Scientist: The target is the molybdopterin synthase sulfur carrier subunit from Gammaproteobacteria: MTITILFFAQTRERLQCSQLEWPLEQSMDVRSLIETLIAQHPHWKDILHEKLLCAVNQTLVDPLHILNAGDEVAFFPPVTGG

The starting binder is a nanobody: QVQLQESGGGLVQPGGSLRLSCAASGFTFRYATMGWFRQAPGKEREFVAASLIIIGETNYADSVKGRFTISTDNAKNTVYLQMNSLNSGDTAVYYCAADTDWSEYYYRPEVYDYWGQGTQVTVSS

Predicted structure:
């Protein structure tokens, strides 16, 4: 069972990755997903530790949102004008 | 393929109202910034309004604030511009634009990847 992860704008460009299929072997929240991604891609740490916006299935969520199989998880760079 | 199709333009008397629509397809609407721009004859294209759809944020040029309202219907992938209290300075071709990659510079036409053909709004007496 998997989730689809999307990266947008400067996050996509800095990671050089627009999309991943990710195995979801156990229940986890968005915060834990980020830590897992960094564990497998240590050079992403500074990029993913920025306060990214996250949407699950096209709805904004907070980092404690629980992920389910089949979810689409989108990460956007932070909004600086606000 | 990305398509933007504006409708709702026309001739209206000063003080009147019009509602513009822009039907969008070919991209994930919720992840886009949708903008309205206008261009009067002999003038540069100018920002009117934008919706940063995923965060629900709307922004307006000072010249239209309080008179115009941008809104969306996510089920129909459609963005609207409700224009009230129109005056002759609002006469222009109105363009719908889409930035399909997340950008914070919504007032700059250069960040928008796709544009509609435009719809004429004429305010006359």
């Amino acid at each position: 069972m998997t989730i689809t992860i999307l990266f947008f704008a400067q996050t996509r460009e800095r990671l050089q990755c627009s999309q991943l299929e990710w195995p979801l072997e156990q229940s986890m929240d968005v915060r834990s997903l980020i830590e897992t991604l960094i564990a497998q891609h240590p050079h992403w740490k500074d990029i993913l530790h920025e306060k990214l916006l996250c949407a699950v299935n096209q709805t904004l969520v907070d980092p404690l949102h629980i992920l389910n199989a089949g979810d689409e998880v989108a990460f956007f760079p932070p909004v600086t004008g606000g | 393929q990305v398509q933007l199709q504006e409708s709702g333009g026309g001739l209206v008397q000063p003080g009147g109202s019009l509602r513009l629509s822009c039907a969008a397809s070919g991209f994930t609407f919720r992840y886009a910034t949708m903008g309205w721009f206008r261009q009067a004859p002999g003038k540069e294209r100018e920002f009117v309004a934008a919706s940063l759809i995923i965060i629900g944020e709307t922004n307006y040029a000072d010249s239209v604030k309080g008179r115009f309202t941008i809104s969306t219907d996510n089920a129909k992938n459609t963005v609207y511009l409700q224009m009230n209290s129109l005056n002759s300075g609002d006469t222009a071709v109105y363009y719908c634009a889409a930035d399909t990659d997340w950008s914070e510079y919504y007032y700059r036409p250069e960040v928008y990847d796709y544009w509609g053909q435009g719809t004429q709004v004429t305010v006359s007496s």

Where do they meet?

Colleague: On the target's strands around Phe8, Glu72 and Phe76, the neighbouring loops bearing Gln58 and Val79, and helical Arg12. All three nanobody CDR loops take part. Every structure and binding effect here is computed, not measured. Numbering runs sequentially along each chain, without an antibody scheme.

Scientist: What does p.Asp101Thr do in CDR3?

Colleague: The aspartate hydrogen-bonds to the target's Ala9 backbone and forms a salt bridge with Arg12, though near like-charged Glu13. Replacing it is predicted to be harmful. No reliable pose emerges, perhaps because neutral threonine cannot keep that bridge.

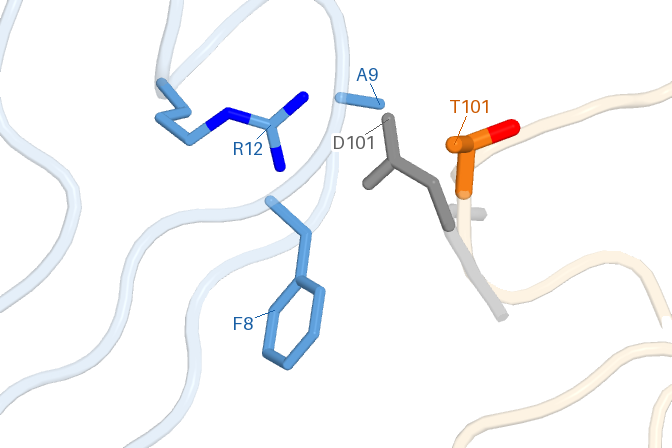
The p.Asp101Thr mutant is overlaid on the parent pose, with the old side chain gray, the new one orange, and target Phe8, Ala9 and Arg12 blue. Here and below, any dashes link polar atoms that lie close in one sampled model; the discussion ignores those that don't recur across predictions.

Scientist: And p.Ile53His, at a CDR2 residue with no stable target contact?

Colleague: That is predicted to be helpful, and it enters the parent sequence. The His53 backbone hydrogen-bonds to target Gln58, and the pose shifts. Binder Arg30 gains a salt bridge with target Glu72, while binder Tyr31 leaves target Gln58 and Ala74 for Leu6. The benefit may come from this repositioning, since histidine's own bond uses no side-chain atom.

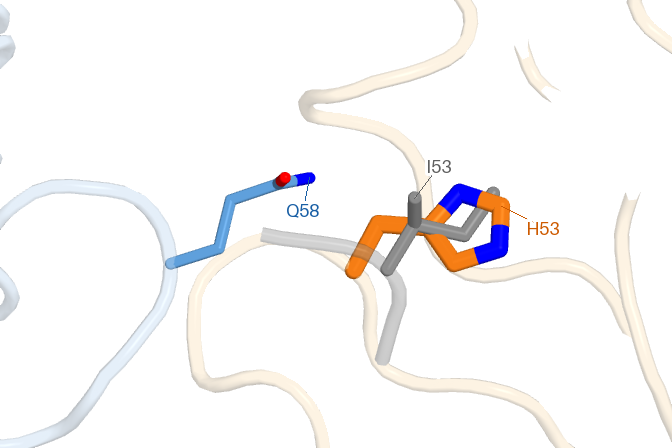
Replacement p.Ile53His appears beside target Gln58, with the old binder overlaid on the new pose.

Scientist: What about p.Tyr31Leu + p.Glu104Tyr?

Colleague: In CDR1, Tyr31 rests against target Leu6 and Phe8 and hydrogen-bonds to Glu72. In CDR3, Glu104 contacts target Pro78 and Val79, bonding to the latter's backbone. The pair is predicted to be very damaging. Leucine retains the Leu6 and Phe8 contacts and tyrosine meets Val79, but both hydrogen bonds disappear, which probably explains the cost.

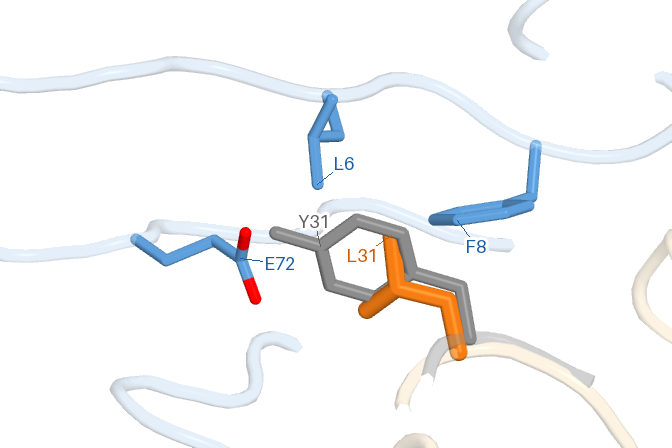
Target Leu6, Phe8 and Glu72 surround p.Tyr31Leu.

Scientist: How does p.Trp102Phe + p.Glu104Gln fare?

Colleague: Binder Trp102 lies against target Ala9, Phe76 and Pro77, bonding to the Pro77 backbone, while binder Glu104 holds target Pro78 and Val79. This mutant is predicted to be highly advantageous and becomes the parent sequence. Phe102 nestles against target Phe8 and Phe76. Gln104 contacts target Phe76 and Val79 and takes over the Pro77 bond, and binder Asp101 adds a backbone bond to target Ala9. Plausibly the smaller ring fits better while the amide supplies a hydrogen-bond donor, but neither replacement can be credited alone.

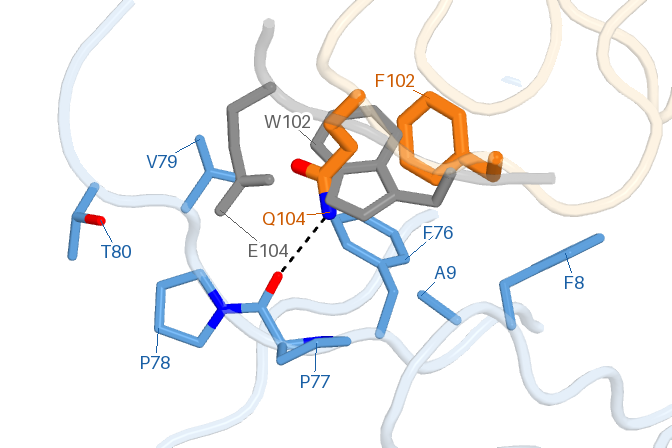
Replacements p.Trp102Phe + p.Glu104Gln are shown with target Phe8, Phe76, Pro77 and Val79.

Scientist: What if p.Phe102Met changes that ring against target Phe8 and Phe76?

Colleague: It is predicted to be very harmful. Methionine reaches both residues, but the pose shifts, costing binder Arg30 its salt bridge and His53 its backbone bond. A rigid phenyl ring may seat the nanobody better than a flexible chain.

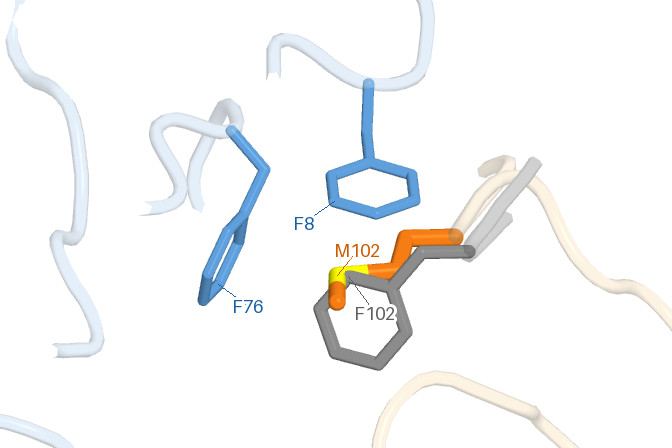
Target Phe8 and Phe76 appear with p.Phe102Met.

Scientist: And p.Tyr31Arg + p.Gly56Asn + p.Glu57Arg?

Colleague: Tyr31 contacts target Leu6, Phe8 and Glu72, Gly56 shares a backbone bond with target Gln58, and Glu57 grazes target Leu60. The combination is predicted to be advantageous, so all three join the parent sequence. Arg31 keeps target Leu6, hydrogen-bonds to Gln19 and forms a salt bridge with Glu72. Asn56 leans on target Gln58, and Arg57 has no lasting contact. The new charge pair is a plausible cause, though it is not isolated.

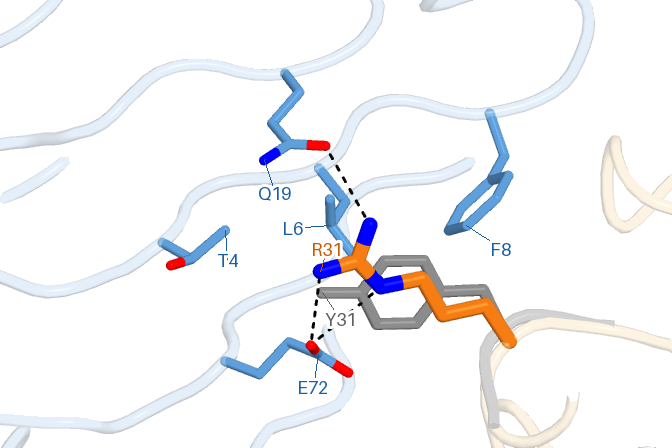
Replacement p.Tyr31Arg is shown among target Leu6, Phe8, Gln19 and Glu72.

Scientist: What happens with p.Ile54Tyr + p.Asp101Tyr?

Colleague: Ile54 sits on the target's hydrophobic Phe8, Ala74 and Phe76, and Asp101 holds target Ala9 and Arg12. These replacements are predicted to be severely damaging. No dependable pose results, possibly reflecting both crowding and the lost charge.

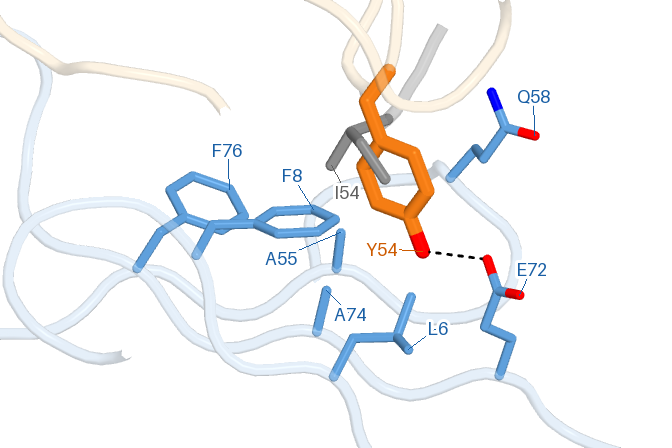
Target Phe8, Ala74 and Phe76 are drawn around p.Ile54Tyr.

Scientist: Take p.Arg31Lys + p.Tyr105Trp. The arginine engages target Leu6, Gln19 and Glu72, and the CDR3 tyrosine rests on target Val79.

Colleague: The mutant is predicted to be very harmful, and its placement is uncertain. Both replacements look conservative, but lysine lacks arginine's broad hydrogen-bonding head, and tryptophan may be too bulky.

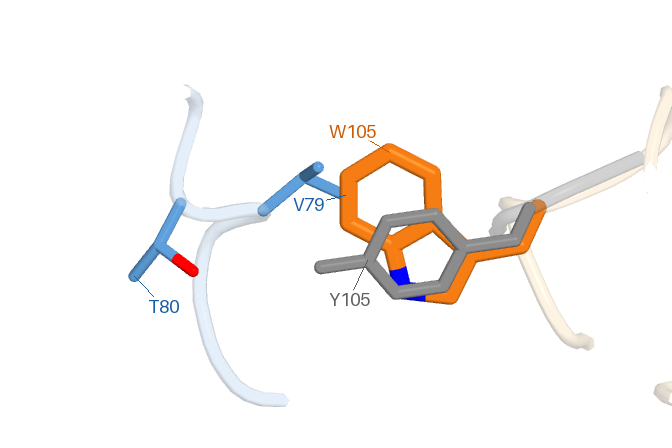
Replacement p.Tyr105Trp is overlaid on the parent pose near target Val79 and Thr80.

Scientist: How about p.Arg31Met + p.Asp101Glu + p.Tyr105Leu, where the old residues meet target Glu72, Arg12 and Val79, respectively?

Colleague: Together they are predicted to be strongly damaging. Met31 touches target Phe8 and Glu72 without polar bonds. Glu101 keeps the salt bridge and backbone pairing but loses the side-chain bond to target Ala9, and Leu105 only brushes Val79. Any of these losses could matter.

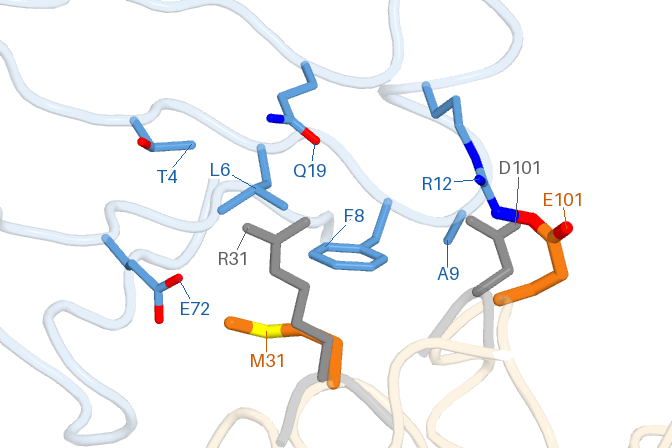
Replacements p.Arg31Met + p.Asp101Glu appear with target Phe8, Ala9, Arg12 and Glu72.

Scientist: And p.Arg30Tyr + p.Arg31Lys + p.Tyr105Val?

Colleague: Both arginines pair with target Glu72, while Tyr105 covers target Val79. This set is predicted to be very harmful. Tyr30 hydrogen-bonds to Glu72, and Lys31 keeps target Leu6 and Gln19, but neither forms a salt bridge. Val105 scarcely reaches Val79. Hydrogen bonding seems insufficient to offset the lost charge pairing and packing.

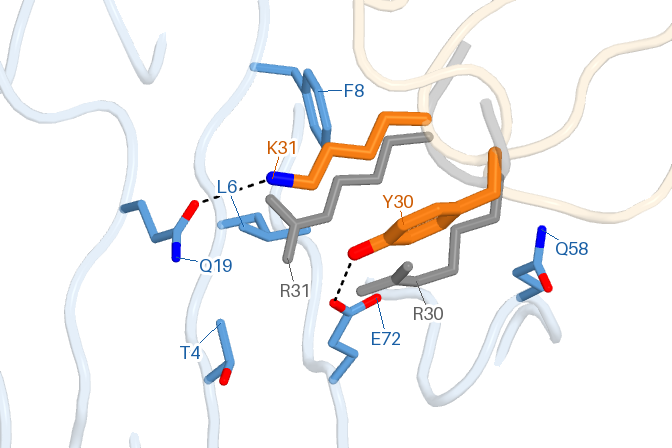
Target Leu6, Gln19, Gln58 and Glu72 accompany p.Arg30Tyr + p.Arg31Lys.

Scientist: Binder Thr100 only skims target Phe8. What does p.Thr100Phe do?

Colleague: It is predicted to be highly damaging. The ring still only skims Phe8. Binder Gln104 loses target Phe76 and Pro77, and Tyr105 loses target Val79, although binder Tyr107 gains the target's terminal glycines. The added bulk apparently rearranges CDR3 at the expense of more useful contacts.

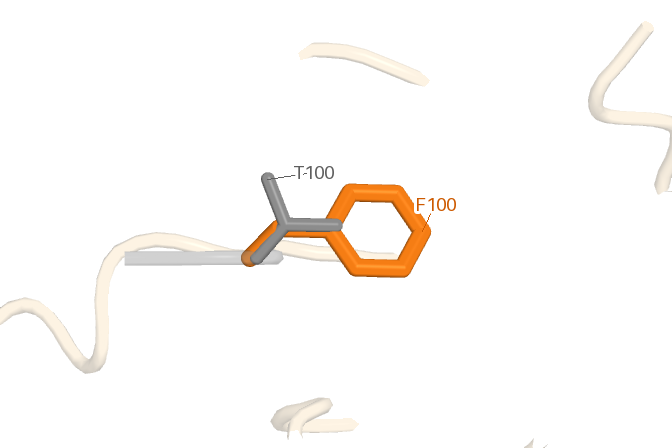
Replacement p.Thr100Phe is shown with no target residue near enough to draw.

Scientist: What of p.Arg30Asn + p.Ile55Tyr?

Colleague: Arg30 bonds to target Gln58 and Glu72, and Ile55 lies against target Leu60 and Phe76. Changing both is predicted to be very harmful, leaving no trustworthy pose. Asparagine removes a charge, and tyrosine may overfill the isoleucine's space.

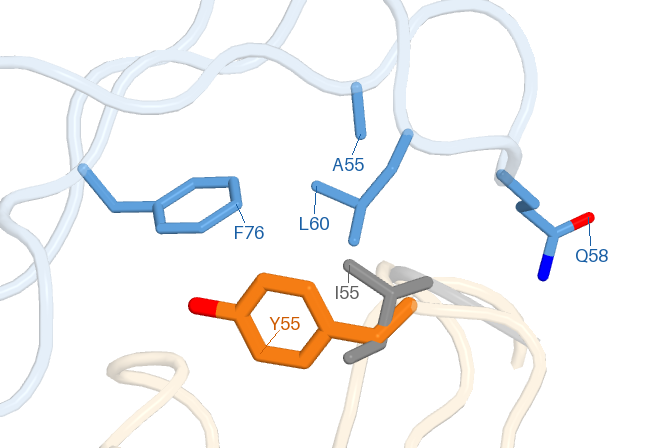
Replacement p.Ile55Tyr is overlaid on the parent pose by target Leu60 and Phe76.

Scientist: Consider p.Arg30His + p.Arg31Lys + p.Tyr105Ala, at the partners of target Glu72 and Val79.

Colleague: That is predicted to be severely damaging. In a shifted pose, His30 keeps only its backbone bond to target Gln58, Lys31 only touches target Leu6, and Ala105 has no stable partner. Losing both salt bridges probably contributes.

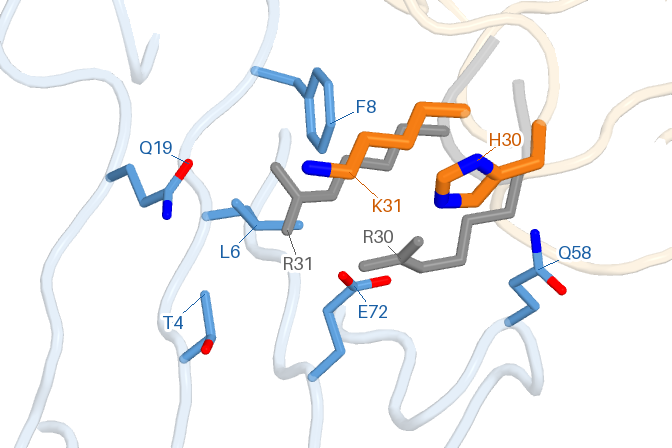
Replacements p.Arg30His + p.Arg31Lys are drawn with target Leu6, Gln58 and Glu72.

Scientist: And p.Arg31Tyr + p.His53Leu? The arginine bonds to target Gln19 and Glu72, the histidine's backbone to target Gln58.

Colleague: This pair is predicted to be very harmful. Leu53 preserves the backbone bond. Tyr31 contacts target Leu6 and Phe8 and hydrogen-bonds to Glu72, but the salt bridge and Gln19 bond are gone. That suggests arginine matters, although histidine's removal may share the blame.

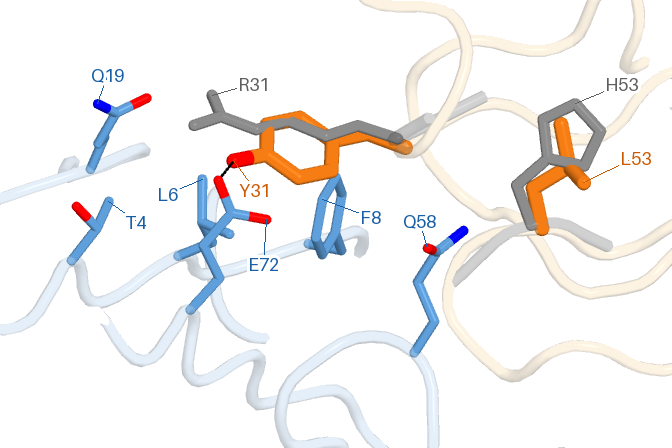
Target Leu6, Gln19, Gln58 and Glu72 frame p.Arg31Tyr + p.His53Leu.

Scientist: Binder Arg57 has no consistent target contact. What about p.Arg57Tyr?

Colleague: It is predicted to be strongly damaging. Tyrosine finds no partner either, so direct contacts don't explain this. The effect may be indirect: binder Ile54 loses target Phe76, and binder Asp101 loses its backbone pairing with target Ala9.

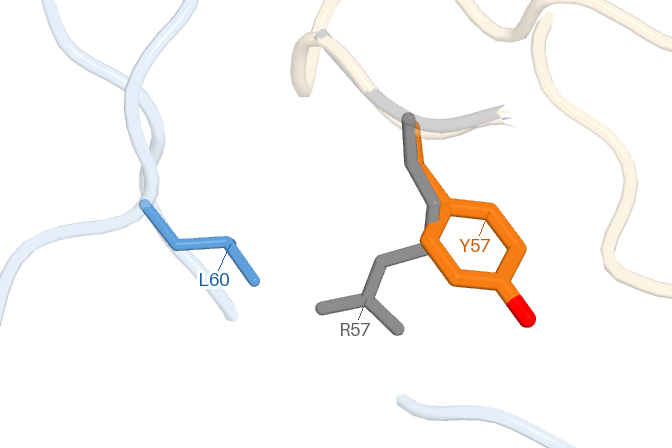
Replacement p.Arg57Tyr appears with target Leu60.

Scientist: How does p.Arg30Glu + p.Arg31Leu + p.Ile55Leu compare? The arginines share target Glu72, and the isoleucine meets target Leu60 and Phe76.

Colleague: It is predicted to be highly harmful, with no convincing pose. Both positive charges go, and the new glutamate would likely repel Glu72. The effect of Leu55 cannot be separated.

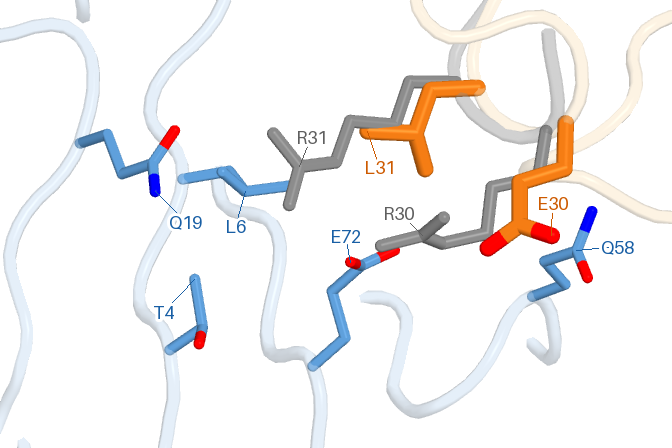
Replacements p.Arg30Glu + p.Arg31Leu are overlaid on the parent pose near target Gln19, Gln58 and Glu72.

Scientist: And p.Ile54His, at the residue facing target Phe8, Ala74 and Phe76?

Colleague: This replacement alone is predicted to be very damaging. The nanobody cannot be placed reliably, presumably because a polar ring suits that hydrophobic patch poorly.

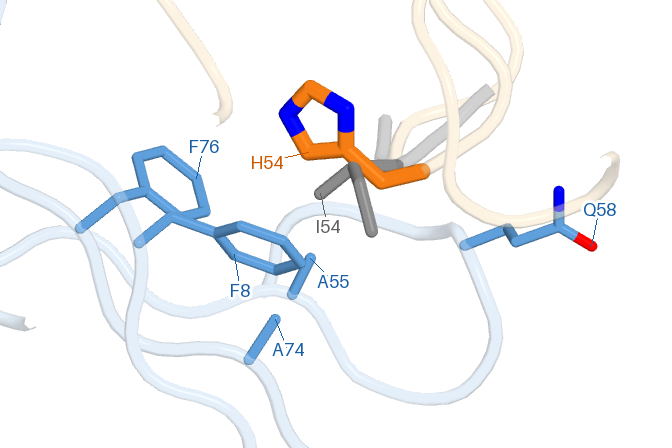
Replacement p.Ile54His is overlaid on the parent pose among target Phe8, Ala74 and Phe76.

Scientist: What does p.Arg30Asn + p.Gln104Phe do?

Colleague: Arg30 holds target Gln58 and Glu72, while Gln104 contacts target Phe76, Val79 and the Pro77 backbone. The mutant is predicted to be severely harmful. It adopts a different pose, with Asn30 unengaged and Phe104 against target Val30, Ile34, Asp62 and Pro63. The lost polar bonds probably help specify where the nanobody sits.

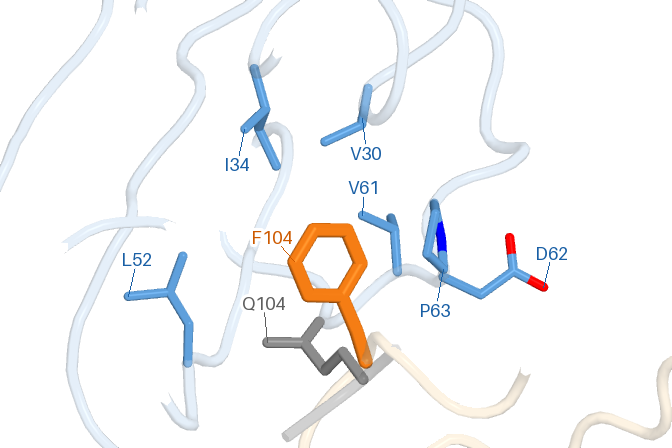
Replacement p.Gln104Phe appears by target Val30, Ile34, Asp62 and Pro63, with the old binder overlaid on the new pose.

Scientist: And p.Ile54Leu + p.Asp101Arg + p.Tyr105Phe, where the old residues meet the target's hydrophobic patch, Arg12 and Val79, respectively?

Colleague: The combination is predicted to be very damaging, and no credible pose emerges. Repulsion between the new arginine and target Arg12 is a likely factor, though the subtler replacements may also cost something.

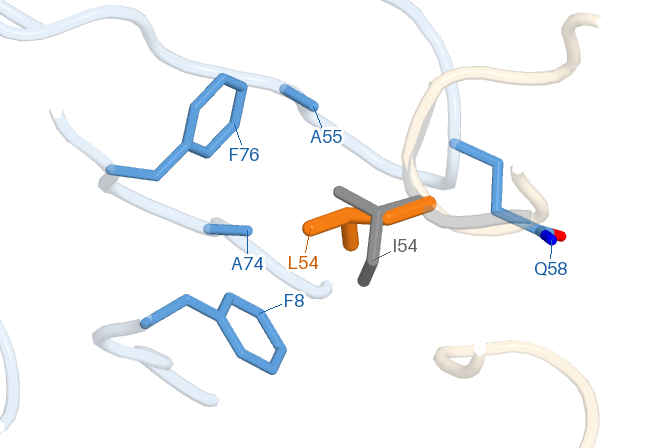
Replacement p.Ile54Leu is overlaid on the parent pose beside target Phe8, Ala74 and Phe76.

Scientist: Which design comes out best overall?

Colleague: The one carrying p.Tyr31Arg + p.Ile53His + p.Gly56Asn + p.Glu57Arg + p.Trp102Phe + p.Glu104Gln. Relative to the start, this set is predicted to be highly advantageous, with a confidently modelled interface. Its sequence is: QVQLQESGGGLVQPGGSLRLSCAASGFTFRRATMGWFRQAPGKEREFVAASLHIINRTNYADSVKGRFTISTDNAKNTVYLQMNSLNSGDTAVYYCAADTDFSQYYYRPEVYDYWGQGTQVTVSS

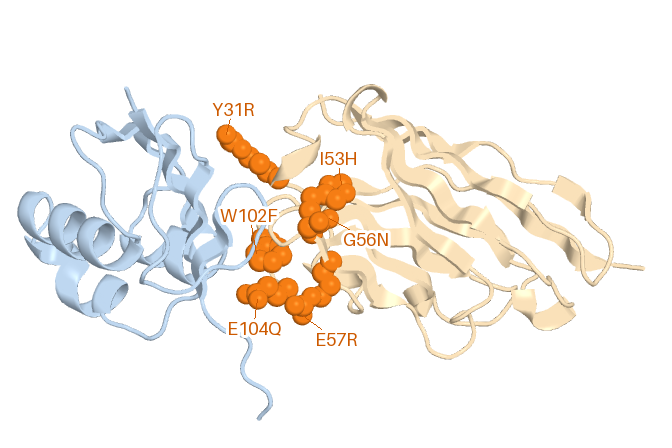
The whole final complex shows the target in pale blue, the binder in pale orange, and side chains that differ from the start as orange spheres.

Scientist: So what does this target want from a binder?

Colleague: The predictions favor a closely fitted hydrophobic centre, with binder Ile54, Ile55 and Phe102 covering target Phe8, Leu60, Ala74 and Phe76. Around it, they favor arginines at binder positions 30 and 31 for target Glu72, aspartate at 101 for target Ala9 and Arg12, and an amide at 104 for the target's Pro77 backbone. Binder Tyr105 covers target Val79, though its contribution is never isolated, and the backbones of binder Arg30 and His53 hold target Gln58.

They disfavor removing or reversing those charges, a polar ring at binder position 54, a flexible chain at 102, and aromatic rings at 57 or 100, where even residues with little target contact appear to influence the rest of the interface.